# Tuning a two-helix minibinder against a PadR family regulator

Near the end of a helix in our target, a PadR family transcriptional regulator from Thermotogaceae, sits a tyrosine that offers both a ring to pack against and a hydroxyl for hydrogen bonding. The starting minibinder, 64 residues long, placed a loop beside it and laid two helices across the neighboring surface.

Target sequence: MRHCHGHGMGRGGHFLEALVLLLIAEEPAHGYEIAKKLSELGVGFEGVGPMGNLYRLLARLEAEGLVQSEWDVLGGGPARRMYRITEDGKQRLSFLADRLRFQKNLLEEFFKRYEQLFGQGRE

Starting binder: SMTPAERVRAYHLELVRLFDRLEALRAELGRVPDPGGRRARRIVREARRTLRRIDEVFDLLAAQ

Here is the predicted structure of the unmutated complex.
């Protein structure tokens, strides 16, 4: 079961999934590079211990066929997984953009109705 | 200067932050004791500004 990430409309995983797919779509990347970019952006992984939530997300994306991983064995160091986006992943990223527009419209309607209900009269 | 790809990434990142801001405003509004009071109206104004910026970023992305 997917963990709730705290921020967002209770669907915080949608924003993280979109950002991770976007980062991988820009260029193939190792998990640690993705984690570093997310950390620099101030997104996501508060807490104790390793990058477990990111690696769980990456494993899920791979299981869904949205990314593929290969062992990157360049140099003399330990092998590392390199992630690249698939065509299904690019299609998912397009659908996530549409979901963001839908979420924006829903929140806009909430604030509009709130103002209509409680903002009556005196501005 | 930014490449087109870097600009698109920056816009998507801004969207992430704007949606987080908007949700935080919605949550704060739920904790306001007077839903018609000054604090509630300030939150709604800030939400409207945030929504306008989201629309602008969508337009900027569409222009890419």
């Amino acid at each position: 079961m997917r963990h709730c990430h705290g921020h967002g409309m209770g669907r915080g995983g949608h924003f993280l999934e979109a950002l991770v797919l976007l980062l991988i779509a820009e260029e193939p990347a190792h998990g640690y590079e993705i984690a570093k970019k997310l950390s620099e952006l101030g997104v996501g992984f508060e807490g104790v211990g390793p990058m477990g939530n990111l690696y769980r997300l990456l494993a899920r994306l791979e299981a869904e066929g949205l990314v593929q991983s290969e062992w990157d064995v360049l140099g003399g160091g330990p092998a590392r997984r390199m992630y690249r986006i698939t065509e299904d992943g690019k299609q998912r990223l397009s659908f996530l953009a549409d979901r963001l527009r839908f979420q924006k419209n829903l929140l806009e309607e909430f604030f509009k109705r709130y103002e209509q209900l409680f903002g009556q009269g005196r501005e | 200067s930014m490449t087109p790809a870097e600009r698109v990434r920056a816009y998507h990142l801004e969207l992430v932050r704007l949606f987080d801001r908007l949700e935080a405003l919605r949550a704060e509004l739920g904790r306001v004791p007077d839903p018609g009071g000054r604090r509630a109206r300030r939150i709604v104004r800030e939400a409207r500004r945030t929504l306008r910026r989201i629309d602008e970023v969508f337009d900027l992305l569409a222009a890419q």

Every structure and binding verdict here was computed, not measured. Each design was made from, and compared with, the best one so far, called the working design.

## Design 1: L29F

Modeling suggested that, upon L29F, the binder lost much of its affinity. In binder helix 1, L29 had rested against the target's F111 and Y114. The variant could not be placed reliably, perhaps because a phenyl ring needed more room than those aromatic neighbors allowed.

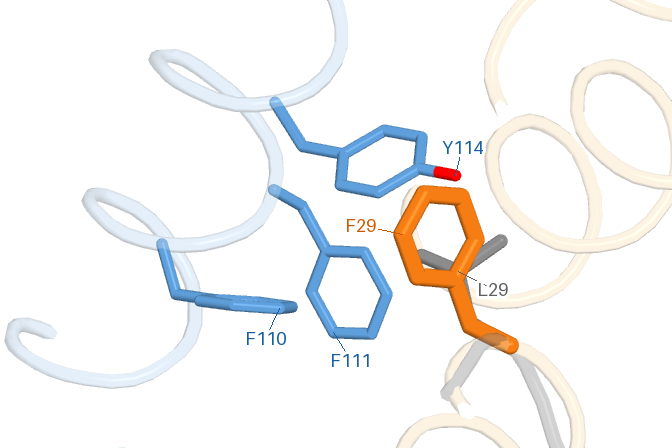
L29F overlaid on the earlier pose, with the old side chain gray, the new one orange and target F110, F111 and Y114 blue. These views use one predicted model apiece and draw its polar contacts as dashes; the description keeps to bonds found in a majority of the models.

## Design 2: R26K and F58L

Applied together, R26K and F58L were predicted to benefit binding. In helix 1, lysine preserved arginine's contact with target F110. In helix 2, the smaller leucine still met target L100 and R101 but no longer reached K104.

Nearby, the binder's D55 and D59 gained salt bridges to target R101, and its F19 picked up target L107. Removing the ring may have let the opposite charges approach, though neither substitution was tested alone. Both entered the working design.

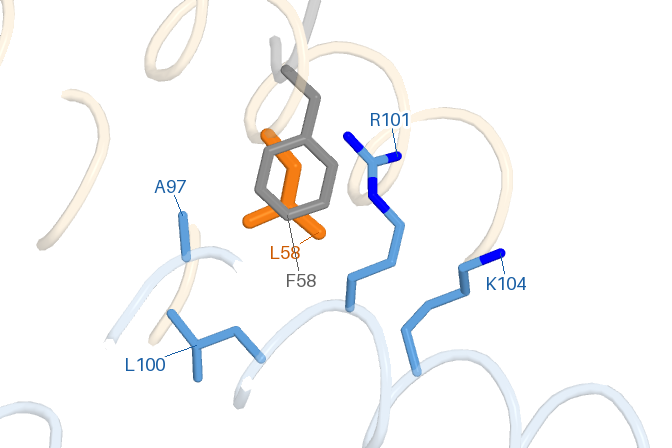
F58L beside target A97, L100, R101 and K104.

## Design 3: A47S

The binder with A47S was expected to bind far less avidly than the working design. The methyl group of A47, in helix 2, had sat against target F111, and serine left no dependable model of the complex. Burying a hydroxyl without a hydrogen-bonding partner is a plausible cost.

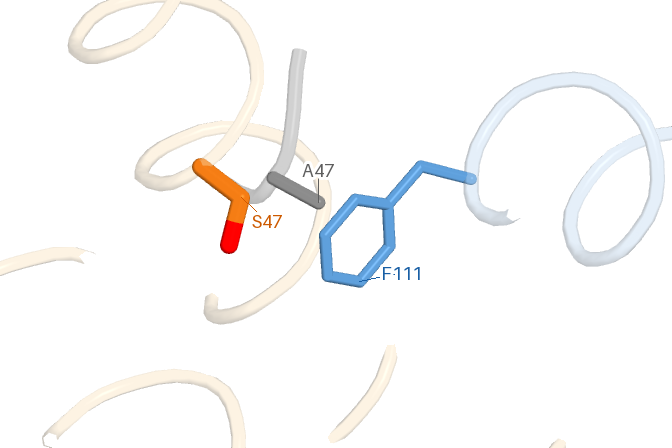
A47S next to target F111.

## Design 4: A47P

The A47P variant was modeled as a much worse binder. Where alanine had touched target F111, proline gave no convincing fit. It lacks the backbone hydrogen that helices rely on, so it may have distorted helix 2.

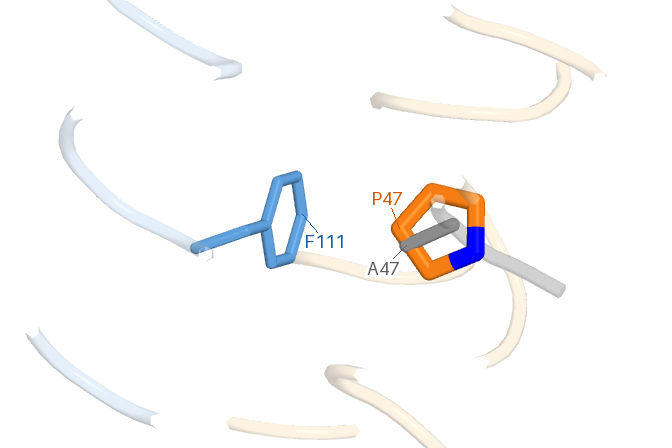
A47P next to target F111.

## Design 5: V16A

With V16A in place, predicted binding rose. This helix 1 position touched target F15 before and after, while the binder's L13 added a contact with target L19. Alanine suits a helix better than beta-branched valine does, which may have helped this stretch settle against the target. V16A was carried forward.

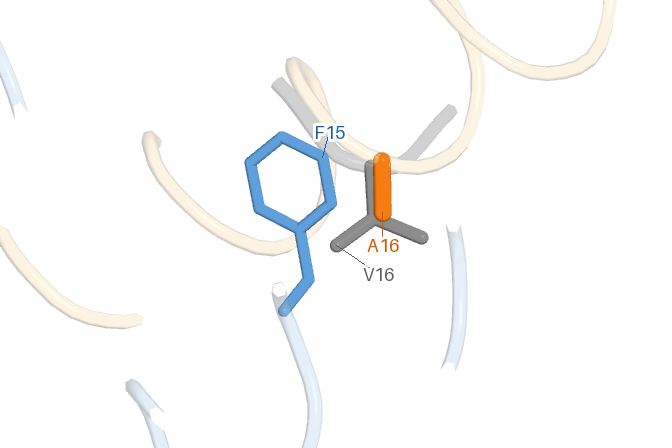
V16A beside target F15.

## Design 6: L51D and I54Y

The computed verdict on L51D with I54Y was a much weaker binder. In helix 2, both original residues had leaned on target K104, with L51 also reaching target E108. No trustworthy arrangement emerged afterward. Aspartate may have repelled that glutamate, or tyrosine may have crowded the lysine, but the paired change could not separate these explanations.

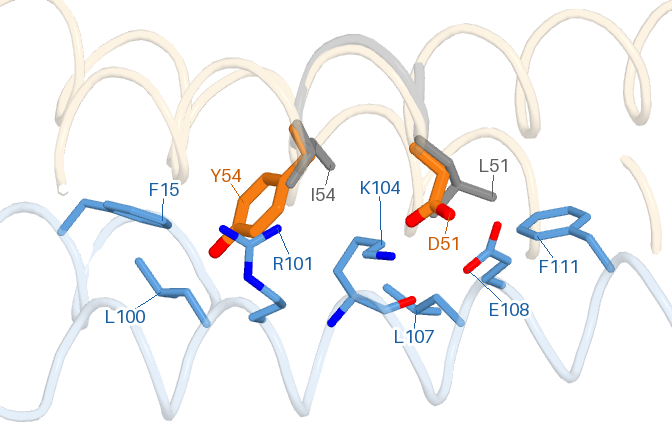
L51D and I54Y overlaid on the earlier pose, near target K104, L107, E108 and F111.

## Design 7: D20W and I54D

Modeling suggested that, upon D20W and I54D, affinity dropped sharply. D20, in helix 1, had only grazed target R11, whereas I54 had lain against target K104. The variant's position on the target was uncertain. Aspartate might seem a natural partner for lysine, but it is poorly suited to covering lysine's hydrocarbon stem. The bulky tryptophan could also have been responsible.

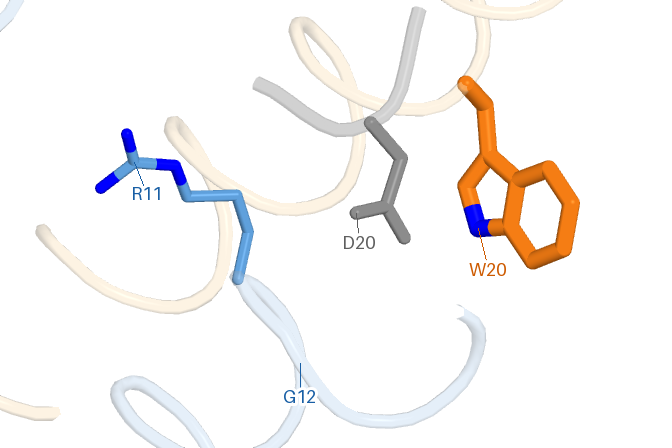
D20W overlaid on the earlier pose, near target R11 and G12.

## Design 8: L29M

Applied to this binder, L29M was predicted to be highly detrimental. Leucine's fit against target F111 and Y114 gave way to an unresolved complex. Methionine is also hydrophobic, but longer and more flexible, suggesting that shape mattered here.

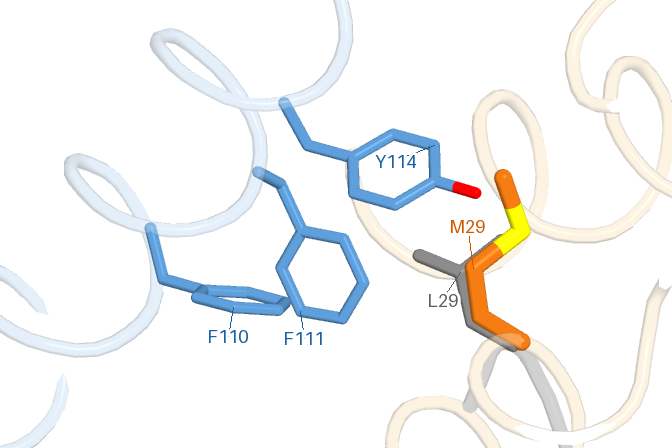
L29M overlaid on the earlier pose, with target F110, F111 and Y114.

## Design 9: H12W

The binder with H12W was expected to bind more avidly. Histidine, in helix 1, had packed only against target L22. Tryptophan kept that contact and spread across the target's F15, A18, L96, A97 and L100, while the binder's R9 regained packing against target E26.

The broad indole ring probably filled a hydrophobic hollow between target helices that the smaller, more polar histidine had left open. H12W joined the working design.

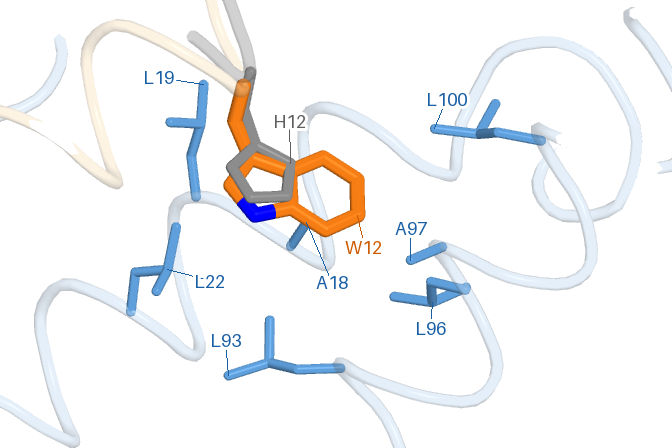
H12W among target A18, L19, L22, L93, L96, A97 and L100.

## Design 10: L29Y and V44K

The variant carrying L29Y and V44K was modeled as a far worse binder. L29 had met target F111 and Y114, and V44, in helix 2, had met target Y114 and E115. The new contacts could not be assigned with confidence. Another ring at binder position 29 was the likely problem, given L29F, though lysine may have contributed.

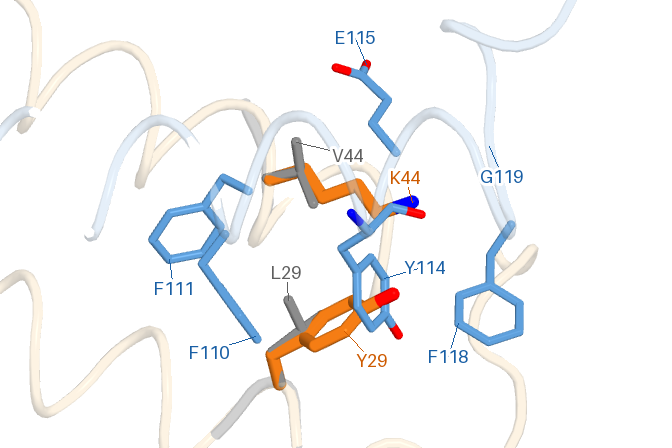
L29Y and V44K overlaid on the earlier pose, near target F111, Y114, E115 and F118.

## Design 11: K26L and L29T

With K26L and L29T in place, predicted binding stayed about level. Leucine touched target F110 as lysine had, suggesting that this contact needed no charge. Threonine kept target Y114 but lost F111.

The binder's A40 gained contact with target Y114, while the backbone of its loop residue P35 lost a hydrogen bond to that tyrosine. A smaller residue at binder position 29 was thus tolerated, at least in this pairing. Neither substitution was kept.

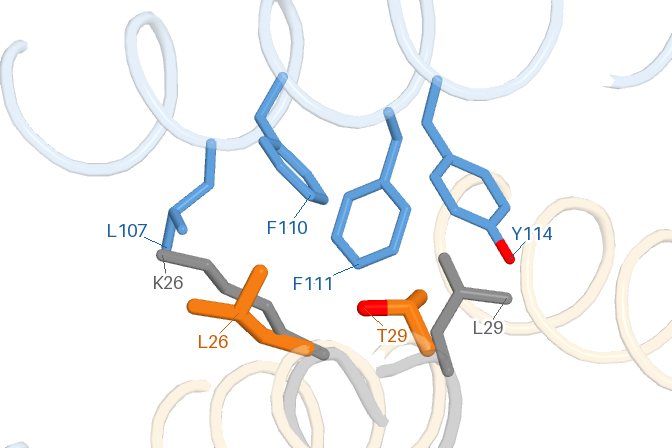
K26L and L29T beside target L107, F110, F111 and Y114.

## Design 12: L13Y

The prediction for L13Y was a worse binder. In helix 1, leucine had nestled against target L19 and L41, but tyrosine only brushed target M9, L41 and G42. The ring apparently could not occupy leucine's place, and new contacts from the binder's R9 to target L22 and L23 did not compensate.

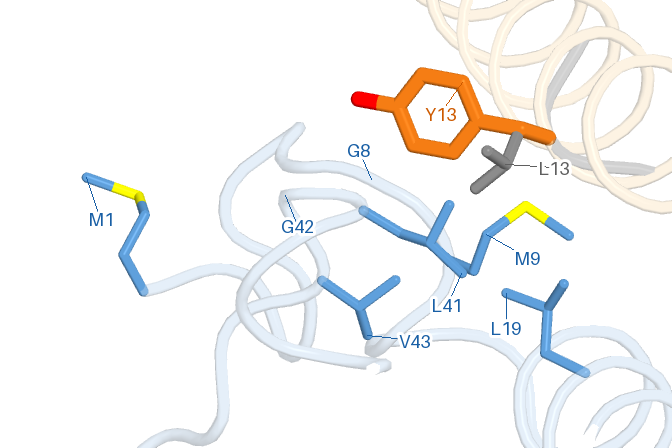
L13Y near target M9, L19, L41 and G42.

## Design 13: L13Q

Modeling suggested that, upon L13Q, the binder roughly retained its affinity. Glutamine stayed against target L19 and replaced packing against target L41 with a hydrogen bond to its backbone. That bond may have offset the lost hydrophobic contact. The working design kept leucine.

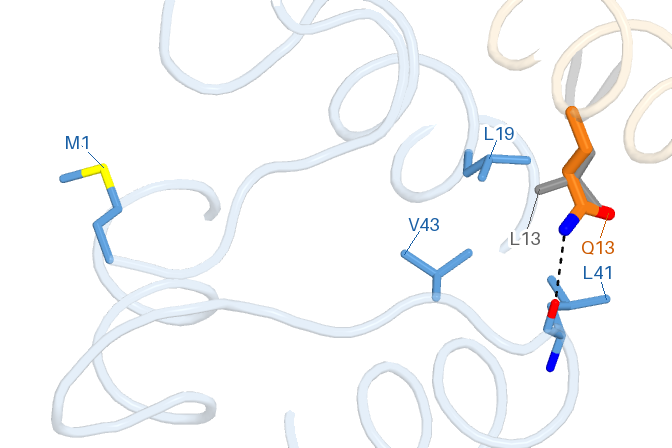
L13Q near target L19, L41 and V43.

## Design 14: A16K

Applied to this binder, A16K was predicted to be about neutral. Lysine touched target F15 just as alanine had. Since a long side chain was acceptable, valine's earlier disadvantage probably reflected branching or helix preference more than size. Alanine stayed.

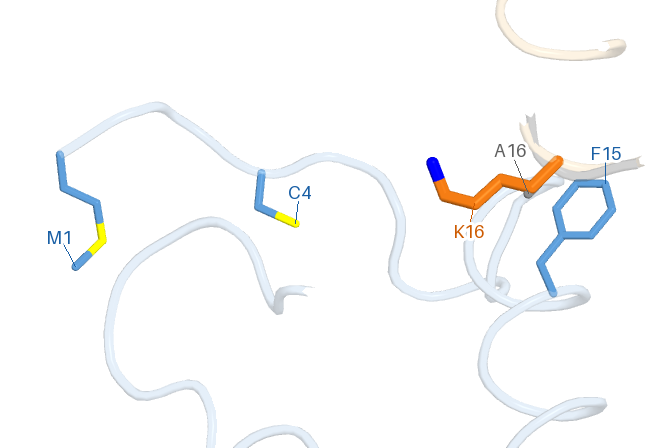
A16K with target M1, C4 and F15.

## Design 15: E23V

The binder with E23V was expected to bind about as avidly as the working design. Glutamate, in helix 1, had skimmed target L107, and valine made similarly faint contact with target R11. Neither seemed to contribute much, and the substitution was not retained.

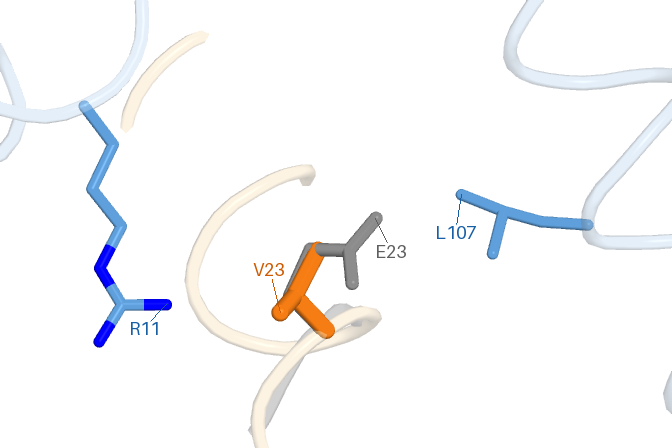
E23V near target R11 and L107.

## Design 16: E23L and I54V

The variant with E23L and I54V was modeled as about equal to the working design. Leucine exchanged glutamate's glancing contact with target L107 for packing against target M9. Valine preserved isoleucine's contact with target K104, consistent with a modest hydrophobic group being enough there. Neither was carried forward.

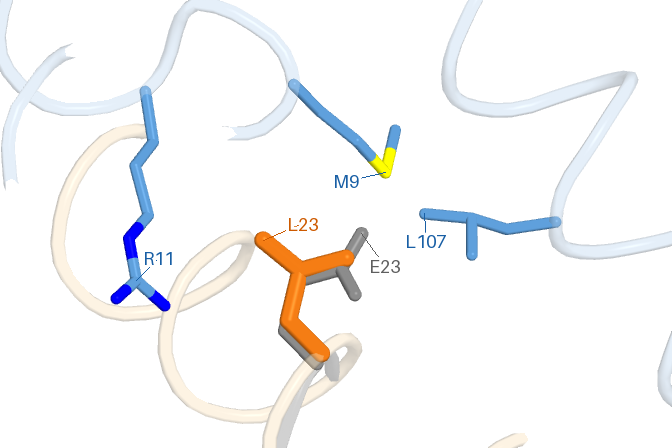
E23L with target M9, R11 and L107.

## Design 17: D55T

With D55T in place, predicted binding held roughly steady. Aspartate, in helix 2, had formed salt bridges with target R101 and K104, whereas threonine hydrogen-bonded to the latter. The binder's V44 and L51 gained contact with target F111, while its F19 lost target Q103 and K104. These shifts may have balanced out, and D55 remained.

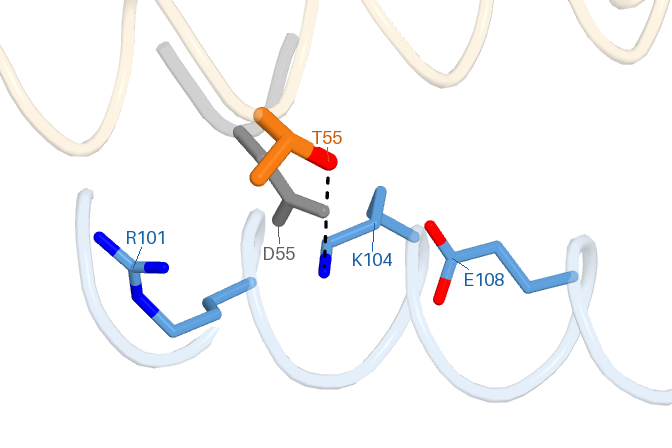
D55T beside target R101, K104 and E108.

## What this target wants from a binder

The best overall was design 9, which combined H12W, V16A, R26K and F58L and was predicted to bind far better than the start, with a confidently modeled interface.

Final binder: SMTPAERVRAYWLELARLFDRLEALKAELGRVPDPGGRRARRIVREARRTLRRIDEVLDLLAAQ

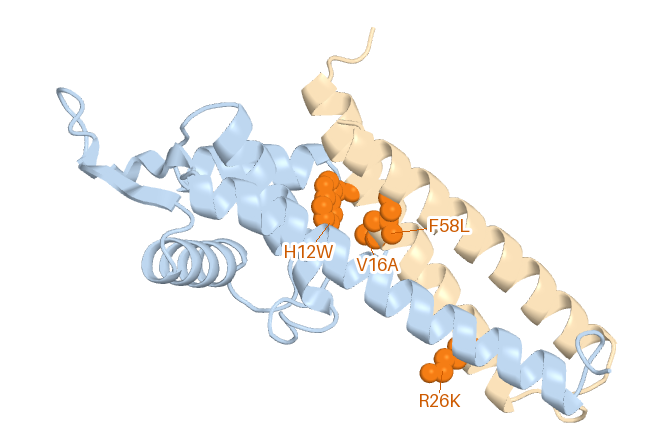
The final complex, with the target pale blue, the binder pale orange and side chains that differ from the start as orange spheres.

Along binder helix 1, the predictions favored tryptophan at position 12, spanning the hydrophobic patch around target F15, L22 and L100. They preferred leucine or glutamine to tyrosine at binder position 13, and alanine or lysine to valine at 16. The binder's F19 and L22 continued the hydrophobic stripe, and its R9 and R48 paired with target E26 and E115, although none of these was varied.

Around target F111 and Y114, the models favored compact side chains: alanine at binder position 47 and leucine at 29, with threonine tolerated alongside K26L. They argued strongly against serine or proline at 47, and against rings or methionine at 29.

Along target L100 to E108, the favored design presented aliphatic residues at binder positions 51, 54 and 58, flanked by acidic ones, though threonine served about as well at 55. Aspartate at 51 and aspartate or tyrosine at 54 looked risky, with the caveat that each was tested only as part of a pair.